# Reading an antibody interface on a Staphylococcus auricularis L7Ae-family protein, one mutant at a time

The target is a ribosomal L7Ae/L30e/S12e/Gadd45 family protein from Staphylococcus auricularis.

Target sequence: MMDTKIQNFLGLAMRARKVKSGESVILTDIKKQRIKLVIVAEDAAENTQKLMRNKCASYRIPIRIYGTRDALGQALGKAEAVNIGLTDQGFATKLMSMIDEYRKE

Starting antibody, heavy chain (HC) and light chain (LC), each numbered sequentially: VH: QVQLVQSGAEVKKPGSSVKVSCKASGYTSEGDSIHWVRQAPGQGLEWIGWIAPAFDFPEYNEKFKGKATITADESTNTAYMELSSLRSEDTAVYYCARIDRSEGLAYWGQGTLVTVSS VL: DIQMTQSPSTLSASVGDRVTITCRSSQSLVDEDGKNYLEWYQQKPGKAPKLLIYKASNLESGVPARFSGSGSGTEFTLTISSLQPDDFATYYCFQTLDTPHTFGQGTKVEVK

Here is the predicted structure of the unmutated complex.
């Protein structure tokens, strides 16, 4: 599942228009250095996770496997979301910090 | 009814710092961001930055990074902006503002005049 | 940064005139939801700005119906259909599509 504070922060980023979703959009914008962080759903197919890990590594983009597709989608307003990208460094840094702190428990 | 009350006018010497406060009173069901805007004498408006207090998450106009530090204390419903290494060109009225459900800056403080003179 | 340019910088008008102020942005203010992230503010000397229009064309609660906003993309207009004595002020456009958020330089509407 997804921590409520993290879900609310992702909602803030979405309302600030700092979030993109969709595999092809994310892959294109990674190449253009517009993506500062990629989140891939925990329930994404293994091939999808591997593709995103490899692409992010090639372009030195941080990546996290976090949240279900339903939880990520709900944070963005409706649809499921398997791949999302943050386009702002401030939001990306804060979100990574929150995810990493949550996982330490 | 949301009201924003700012701290009073300040006269400062170059090289010093100042901390302007912005206290919200009343309840709001919308908007949890606080923005800072400045206006130099006879000039237009300039956005400094904002803070999302629930997340201790400020963002700045790059022009003001290193000059302004924006913080908030949720327990007192007060936001702060500190200006460091003051120079004469920092002389301005500084406003705090909050969004409403429209996401526009619907609530404004009365402004705080900061005068930097030698 | 998104640059916002208003025209004219100063406008002389009489009560009853139709007043039109233009704001141009250096890039489109339309996001993926089709909305324009452009606001209009009124400011009188010694007072804080007052929100008039949000998302290009929506009238803020309590603002007189003689104010209207229009435009999309990179060009926006604030119109006062019949200028009233209370409307002599400076007007600013403001974009919130991307940070830093930026104001236009302002348009002063003064008595002719």
């Amino acid at each position: 599942m997804m921590d409520t504070k993290i879900q609310n922060f992702l909602g803030l980023a979405m309302r600030a228009r700092k979030v993109k979703s969709g595999e092809s959009v994310i892959l294109t914008d990674i190449k253009k250095q517009r993506i500062k962080l990629v989140i891939v759903a925990e329930d994404a197919a293994e091939n999808t996770q591997k593709l995103m890990r490899n692409k992010c590594a090639s372009y030195r983009i941080p990546i996290r496997i976090y949240g279900t597709r339903d939880a990520l989608g709900q944070a963005l307003g409706k649809a499921e979301a398997v791949n999302i990208g943050l386009t702002d460094q401030g939001f990306a840094t804060k979100l990574m910090s929150m995810i990493d702190e949550y996982r330490k428990e | 009814q949301v009201q924003l009350v700012q701290s009073g006018a300040e006269v400062k010497k170059p090289g010093s710092s100042v901390k302007v406060s912005c206290k919200a009173s009343g309840y709001t069901s919308e908007g949890d961001s606080i923005h800072w805007v400045r206006q130099a004498p006879g000039q237009g408006l300039e956005w400094i930055g904002w803070i999302a207090p629930a997340f201790d998450f400020p963002e700045y106009n790059e022009k003001f990074k290193g000059k302004a530090t924006i913080t908030a204390d949720e327990s007192t419903n007060t936001a702060y902006m500190e200006l460091s290494s003051l120079r004469s060109e920092d002389t301005a009225v500084y406003y705090c503002a909050r969004i409403d459900r429209s996401e526009g800056l619907a609530y404004w403080g009365q402004g705080t005049l900061v005068t930097v003179s030698s | 940064d998104i640059q916002m340019t208003q025209s004219p910088s100063t406008l002389s008008a009489s009560v009853g005139d139709r007043v039109t102020i233009t704001c141009r942005s250096s890039q489109s203010l339309v996001d993926e939801d089709g909305k324009n992230y452009l606001e209009w503010y009124q400011q009188k000397p010694g007072k804080a700005p007052k929100l008039l229009i949000y998302k290009a064309s929506n009238l803020e609660s309590g603002v007189p119906a003689r104010f209207s906003g229009s435009g999309s993309g990179t060009e926006f207009t604030l119109t006062i259909s019949s200028l009233q004595p209370d409307d002599f002020a400076t007007y600013y456009c403001f974009q919130t599509l991307d940070t830093p958020h930026t104001f236009g330089q302002g348009t002063k509407v003064e008595v002719k």

All structures and outcomes here are computed, not measured: each effect comes from comparing how a structure prediction model scores the interfaces.

## 1. HC Phe57Tyr and LC Tyr37Ala

The first mutant changes both chains. In CDR-H2, HC Phe57 packs against target Phe9, Gly90, Phe91 and Lys94. In CDR-L1, LC Tyr37 lies against target Arg17. The mutations are HC Phe57Tyr, which adds a hydroxyl, and LC Tyr37Ala, which removes the ring.

The pair is predicted to destabilize the complex strongly, so the parent stays. The model finds no reliable placement for this mutant, leaving no new contacts to read. Losing the Tyr37 ring probably costs contact with Arg17, but the two effects can't be separated.

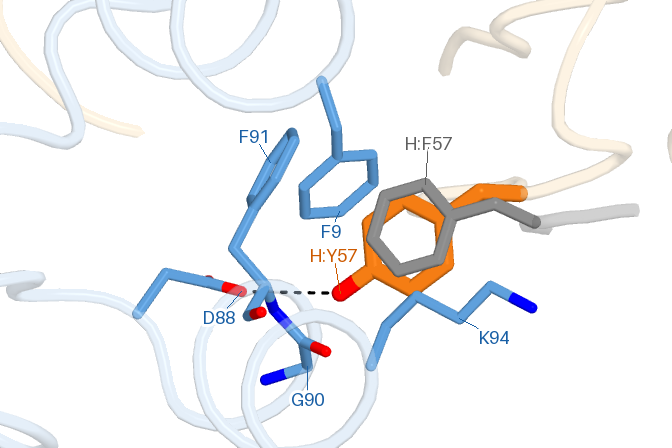
HC Phe57Tyr beside target Phe9, Asp88, Gly90, Phe91 and Lys94, with the old side chain in gray, the new one in orange and the target's residues in blue. Here and below, any dashes link polar atoms that lie close in one sampled model; the description keeps to bonds found in a majority of the models.

## 2. LC Thr96Ser and LC Leu97Pro

Both mutations fall in CDR-L3. The backbone of LC Thr96 hydrogen-bonds to target Arg17, while LC Leu97 makes only slight contact with target Ala16 and Arg17. Thr96Ser is a small trim; Leu97Pro brings in a rigid residue.

By the model, this mutant is far less likely to bind, and the parent is kept. Again the predicted pose is too uncertain to interpret. Proline restricts the backbone, which may disturb a loop that uses its backbone for contact, though Thr96Ser is not cleared.

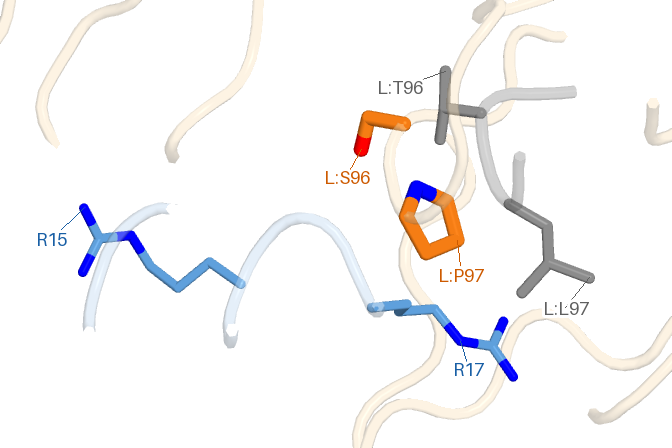
LC Leu97Pro and LC Thr96Ser near target Arg15 and Arg17.

## 3. HC Glu59Ala, LC Asp31Ser and LC Thr99Leu

HC Glu59, in CDR-H2, packs on target Phe91 but sits near target Asp88, a like charge. LC Asp31, in CDR-L1, packs on target Arg17, and LC Thr99, in CDR-L3, hydrogen-bonds to target Lys18. The mutations are HC Glu59Ala, LC Asp31Ser and LC Thr99Leu.

Together they are predicted to be very harmful, and the parent is unchanged. No trustworthy interface emerges. Two acids disappear from a binder facing a lysine- and arginine-rich surface, which likely weakens charge attraction; how much each mutation matters is unknown.

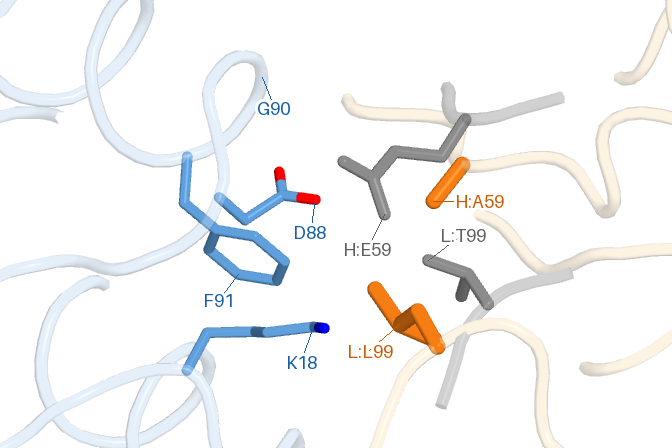
LC Thr99Leu and HC Glu59Ala near target Lys18, Asp88, Gly90 and Phe91.

## 4. HC Ser33Thr and HC Ala106Gly

HC Ser33 in CDR-H1 and HC Ala106 in CDR-H3 have no lasting contact with the target. Ser33Thr adds a methyl group; Ala106Gly removes one.

This mutant is predicted to stabilize the complex, and both mutations carry forward into the new parent. Thr33 now grazes target Leu12, Gly106 still touches nothing, and the backbone of HC Ala54 gains a hydrogen bond to target Lys5. The extra methyl may suit nonpolar Leu12, but the contacts don't show which mutation helps.

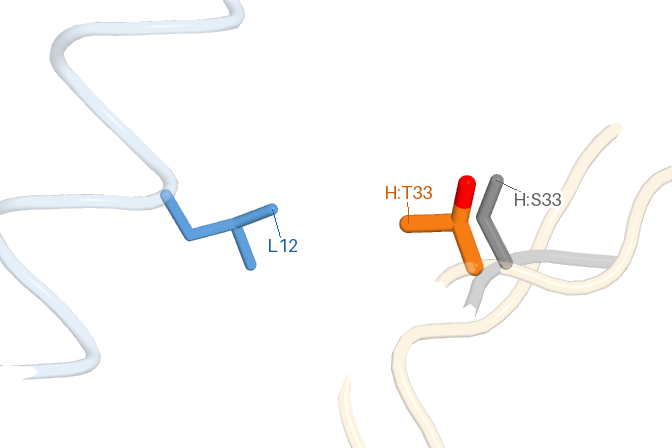
HC Ser33Thr near target Leu12.

## 5. HC Ser102Asn, HC Glu103Asp and LC Lys35Asn

In CDR-H3, HC Ser102 is free of the target and HC Glu103 only brushes target Arg15. LC Lys35, in CDR-L1, makes no contact. The mutations are HC Ser102Asn, HC Glu103Asp and LC Lys35Asn.

The model sees essentially no change in binding, so the parent remains. Asp103 forms a salt bridge with Arg15, while LC Asp31 loses its packing on target Arg17. The gain and the loss may roughly cancel.

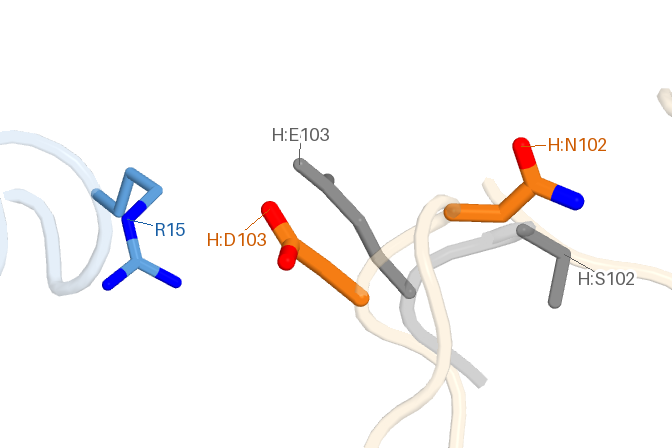
HC Glu103Asp and HC Ser102Asn near target Arg15.

## 6. HC Ala52Val, HC Phe55Tyr and LC Asp98Val

HC Phe55, in CDR-H2, packs among target Lys5, Asn8, Phe9 and Leu12, and its backbone hydrogen-bonds to target Lys94. Nearby HC Ala52 lightly meets Leu12. In CDR-L3, LC Asp98 forms a salt bridge with target Lys18. The mutations are HC Ala52Val, HC Phe55Tyr and LC Asp98Val.

The combination is predicted to diminish binding severely; the parent stands. The model offers no dependable pose. Valine cannot form Asp98's salt bridge, a plausible part of the loss, but the two HC mutations could matter as much.

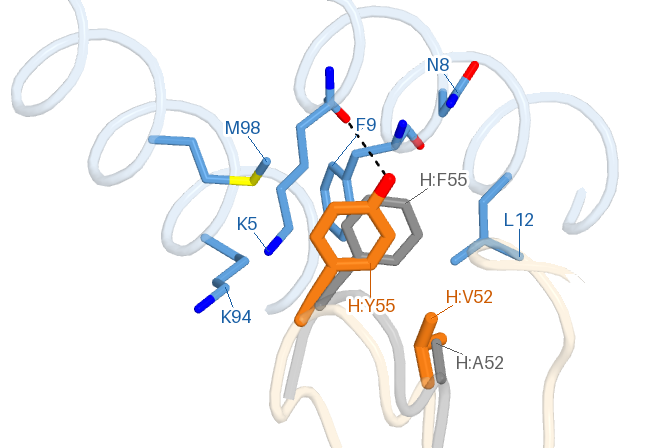
HC Phe55Tyr and HC Ala52Val near target Lys5, Asn8, Phe9, Leu12, Lys94 and Met98.

## 7. HC Glu30Ser and LC Thr96Val

HC Glu30, in CDR-H1, hydrogen-bonds to target Asn8. LC Thr96 in CDR-L3 offers its backbone to target Arg17. The mutations are HC Glu30Ser and LC Thr96Val.

The pair is predicted to be harmless, neither better nor worse than the parent, which is retained. Ser30 loses the contact with Asn8, but Val96 keeps the hydrogen bond to Arg17. That bond belongs to the backbone, which likely explains why valine can preserve it.

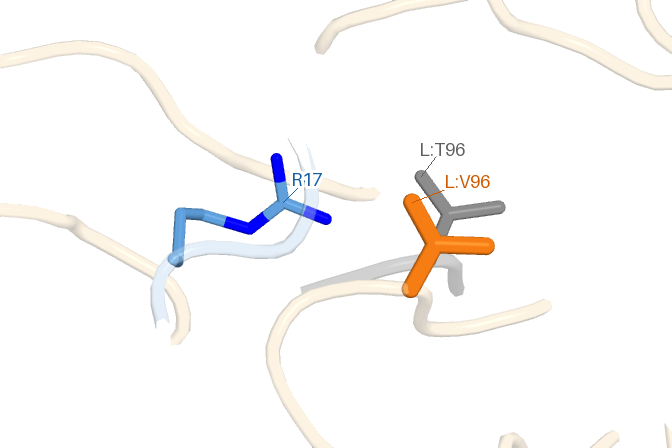
LC Thr96Val beside target Arg17.

## 8. HC Ala54Val and LC Leu97Phe

In the parent, the backbones of HC Ala54 (CDR-H2) and LC Leu97 (CDR-L3) hydrogen-bond to target Lys5 and Arg17 respectively. Both mutations, HC Ala54Val and LC Leu97Phe, add nonpolar bulk.

Predicted binding stays about level, and the parent is kept. Val54 has only a faint contact with Lys5. Phe97 keeps its backbone bond and also packs on Arg17, but other light-chain contacts vanish: Asp31 and Thr96 with Arg17, and Glu32 with target Lys20. New packing may be offsetting lost polar contacts.

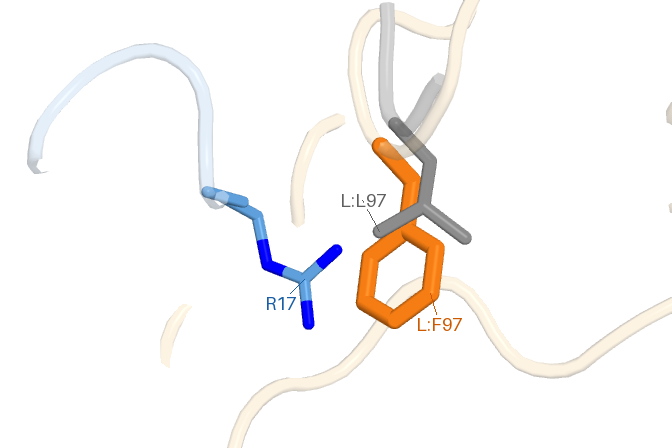
LC Leu97Phe against target Arg17.

## 9. HC Phe57Asp and LC Thr96Ile

HC Phe57 still packs on target Phe9, Gly90, Phe91 and Lys94, and the LC Thr96 backbone still bonds to target Arg17. The mutations are HC Phe57Asp, which swaps an aromatic ring for a charge, and LC Thr96Ile.

This mutant is much less likely to bind, by the model, and is not carried forward. Its interface cannot be read with confidence. A small acid is a poor replacement for a ring beside two phenylalanines, a likely contributor, although Thr96Ile is not isolated.

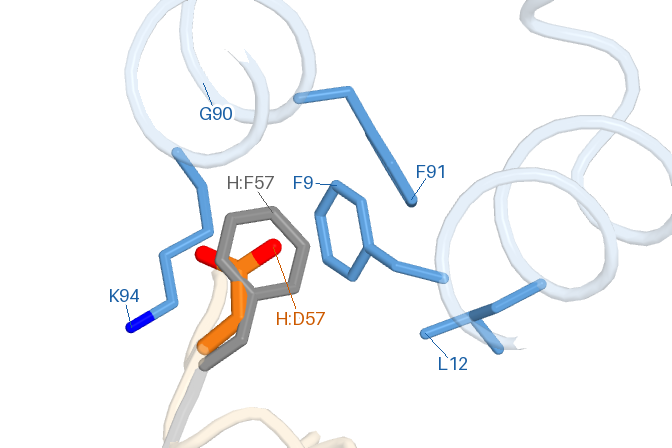
HC Phe57Asp laid onto the earlier design's pose, with target Phe9, Leu12, Gly90, Phe91 and Lys94.

## 10. HC Gly31Leu, HC Pro58Met and LC Glu32Gly

HC Gly31, in CDR-H1, gives a backbone hydrogen bond to target Arg15. HC Pro58 in CDR-H2 is out of contact, and LC Glu32 in CDR-L1 forms a salt bridge with target Lys20. The mutations are HC Gly31Leu, HC Pro58Met and LC Glu32Gly.

Together they are predicted to boost binding, and all three join the parent. Leu31 keeps the backbone bond and adds packing on target Asn8. Met58 touches nothing, Gly32 gives up the salt bridge, and HC Glu59 no longer packs on target Phe91. Leu31's added contact may help outweigh these losses.

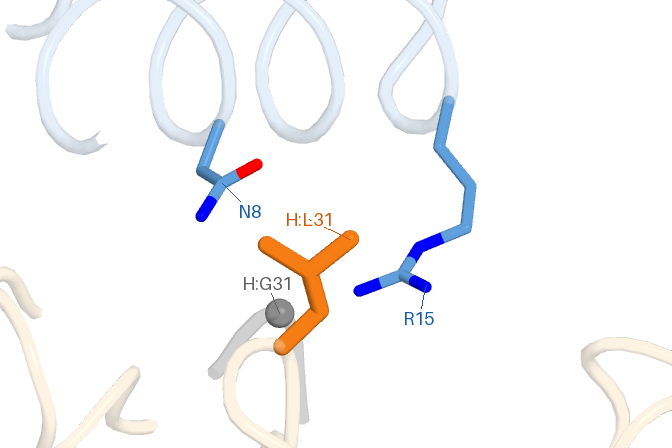
HC Gly31Leu near target Asn8 and Arg15.

## 11. HC Trp50Met and HC Glu59Asn

Two CDR-H2 residues change. HC Trp50 packs on target Leu12 and Phe91; HC Glu59 remains close to the like-charged target Asp88. The mutations are HC Trp50Met and HC Glu59Asn.

The model predicts a large loss of binding, so the parent holds. Asn59 does hydrogen-bond to Asp88, but Met50 makes no steady contact and the whole pose shifts. LC Asp31 loses target Arg17, LC Asp98 loses its salt bridge with target Lys18, and the LC Thr96 backbone bond moves from Arg17 to Lys18. HC Glu103 gains a salt bridge with Arg17, while LC Lys55 comes near that same positive charge. Relieving one repulsion evidently does not make up for the rest.

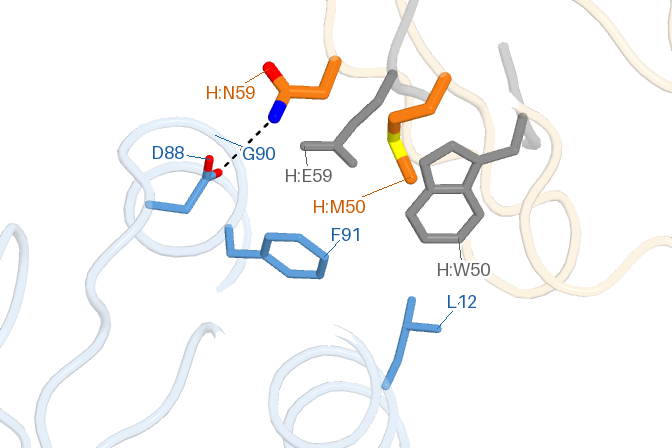
HC Glu59Asn and HC Trp50Met near target Leu12, Asp88, Gly90 and Phe91.

## 12. HC Phe57Glu and LC Tyr37Phe

HC Phe57 retains its packing on target Phe9, Gly90, Phe91 and Lys94, and LC Tyr37 its packing on target Arg17. The mutations are HC Phe57Glu and LC Tyr37Phe.

This mutant is predicted to be strongly harmful, leaving the parent in place. Glu57 merely skims Gly90, Phe91 and Lys94, whereas Phe37 still packs on Arg17. New contacts appear, including salt bridges from HC Glu59 to target Lys18 and LC Asp33 to target Lys78, but LC Asp31 and Asp98 lose theirs with Arg17 and Lys18. Replacing a ring with a charge likely weakens the nonpolar contact.

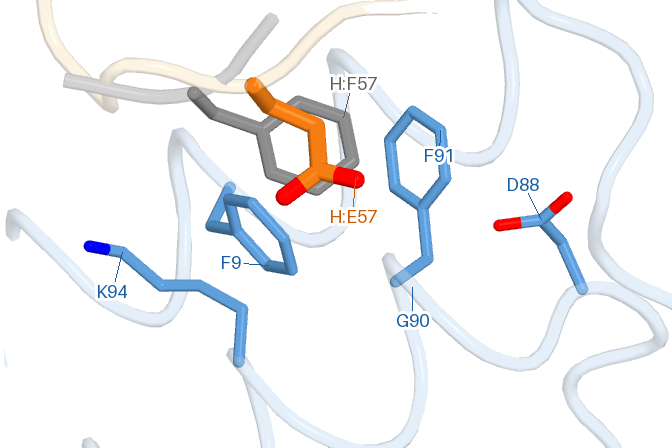
HC Phe57Glu near target Phe9, Asp88, Gly90, Phe91 and Lys94.

## 13. HC Phe55Tyr and LC Tyr37Val

HC Phe55 packs on target Lys5, Asn8, Phe9, Leu12 and Met98, with its backbone bonded to target Lys94. LC Tyr37 packs on target Arg17. The mutations are HC Phe55Tyr and LC Tyr37Val.

Predicted binding falls sharply, and the parent survives. Yet Tyr55 keeps every listed contact, and Val37 still packs on Arg17. LC Asp31 even gains a salt bridge there, although the LC Thr96 backbone bond is lost and LC Lys55 approaches the same arginine. The contacts don't clearly explain so large a drop.

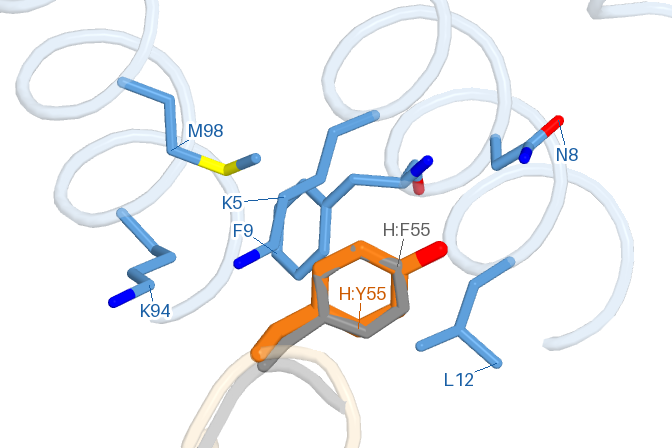
HC Phe55Tyr among target Lys5, Asn8, Phe9, Leu12, Lys94 and Met98.

## 14. HC Glu30Tyr, HC Ala52Phe and LC Tyr37Gln

HC Glu30 hydrogen-bonds to target Asn8, HC Ala52 slightly touches target Leu12, and LC Tyr37 packs on target Arg17. The mutations are HC Glu30Tyr, HC Ala52Phe and LC Tyr37Gln.

The trio is predicted to destabilize the complex markedly; none is kept. Tyr30 loses Asn8, but Phe52 packs on Leu12 and target Phe91, Gln37 still packs on Arg17, and HC Glu59 regains Phe91. More contact does not bring better predicted binding here. Phe52's bulk may strain the interface, but that is only a possibility.

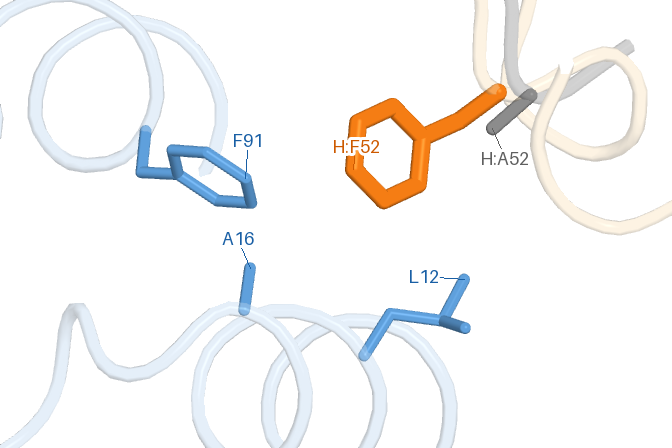
HC Ala52Phe near target Leu12, Ala16 and Phe91.

## 15. HC Ile34Val and HC Trp50Tyr

HC Ile34, in CDR-H1, does not contact the target. HC Trp50, in CDR-H2, packs on target Leu12 and Phe91. Both mutations, HC Ile34Val and HC Trp50Tyr, reduce side-chain size.

This mutant is more likely to bind, by the model, and both mutations enter the parent. Val34 remains out of contact, and Tyr50 only lightly touches Phe91. The visible contacts shrink, so they don't account for the gain, nor do they show which mutation provides it.

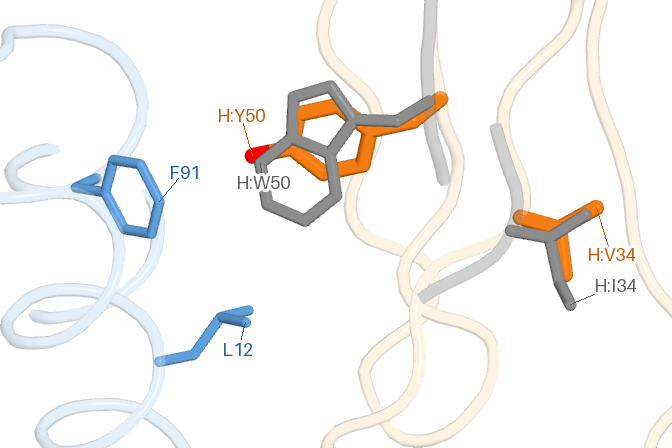
HC Trp50Tyr and HC Ile34Val near target Leu12 and Phe91.

## 16. LC Glu60Gln and LC Thr96Val

LC Glu60, in CDR-L2, is away from the target, while the LC Thr96 backbone bonds to target Arg17. The mutations are LC Glu60Gln and LC Thr96Val.

The model calls it even: predicted binding is about the same, and the parent is retained. Gln60 stays out of contact, Val96 preserves the backbone bond, and the LC Leu97 backbone adds another to Arg17. As with the earlier Thr96Val mutant, the threonine side chain seems dispensable.

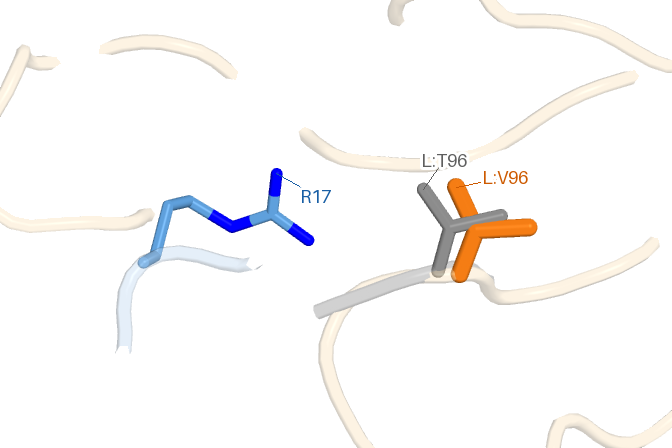
LC Thr96Val beside target Arg17.

## 17. HC Phe55Leu and HC Phe57Tyr

Both CDR-H2 phenylalanines change. HC Phe55 packs on target Lys5, Asn8, Phe9, Leu12 and Met98, with a backbone bond to target Lys94; HC Phe57 packs on target Phe9, Gly90, Phe91 and Lys94. The mutations are HC Phe55Leu and HC Phe57Tyr.

The result is predicted to be severely harmful, and the parent is unchanged. Leu55 keeps Asn8, Phe9 and Leu12 but loses Lys5, Met98 and the backbone bond. Tyr57 keeps its packing and adds a side-chain hydrogen bond to the backbone of Phe91. The smaller, non-aromatic Leu55 probably fills the site less well, though Tyr57 may also contribute.

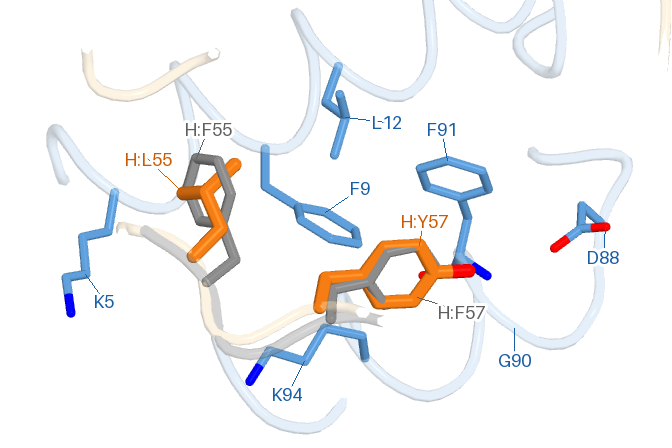
HC Phe55Leu and HC Phe57Tyr near target Lys5, Phe9, Leu12, Asp88, Gly90, Phe91 and Lys94.

## The final design

The best design is the parent from trial 15. It carries HC Gly31Leu, Ser33Thr, Ile34Val, Trp50Tyr, Pro58Met and Ala106Gly, plus LC Glu32Gly, and is predicted to bind far better than the starting antibody.

Final antibody, HC and LC: VH: QVQLVQSGAEVKKPGSSVKVSCKASGYTSELDTVHWVRQAPGQGLEWIGYIAPAFDFMEYNEKFKGKATITADESTNTAYMELSSLRSEDTAVYYCARIDRSEGLGYWGQGTLVTVSS VL: DIQMTQSPSTLSASVGDRVTITCRSSQSLVDGDGKNYLEWYQQKPGKAPKLLIYKASNLESGVPARFSGSGSGTEFTLTISSLQPDDFATYYCFQTLDTPHTFGQGTKVEVK

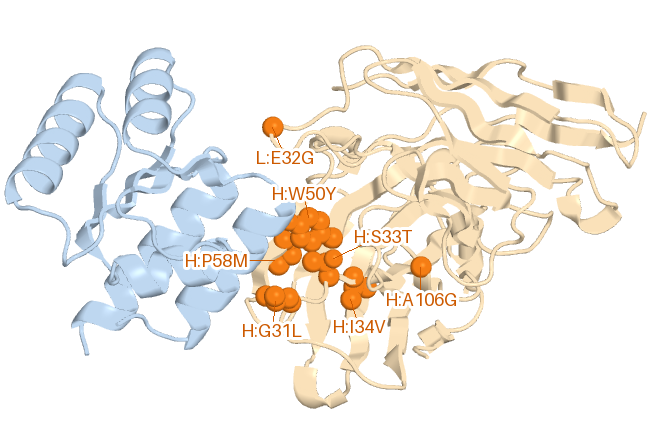
The whole final complex, with the target in pale blue, the binder in pale orange and the side chains that differ from the start as orange spheres.

## What this target wants from a binder

The predictions favor a heavy chain anchored by two CDR-H2 phenylalanines. Phe55 covers target Lys5, Asn8, Phe9, Leu12 and Met98; Phe57 covers Phe9, Gly90, Phe91 and Lys94. Every mutant changing either one fares far worse, including those with tyrosine, although none changes one alone. Acids at 57 look especially ill-suited to this partly aromatic surface.

Around that anchor, leucine at HC 31 and tyrosine at HC 50 belong to favored combinations, whereas methionine at 50 appears in a poor one. HC Ala52 is best left small: valine and phenylalanine both occur in strongly disfavored mutants.

The light chain faces target Arg17 and Lys18. The predictions favor keeping Asp31, Tyr37 and Asp98 there, but their individual importance is unproven. At LC 96 the backbone contact matters more than the side chain, since valine is tolerated twice; serine and isoleucine appear only in poor combinations. Proline at LC 97 is best avoided, while phenylalanine is tolerated.

Finally, counting contacts is not enough. Some favored mutants lose contacts, and some disfavored ones keep or gain them.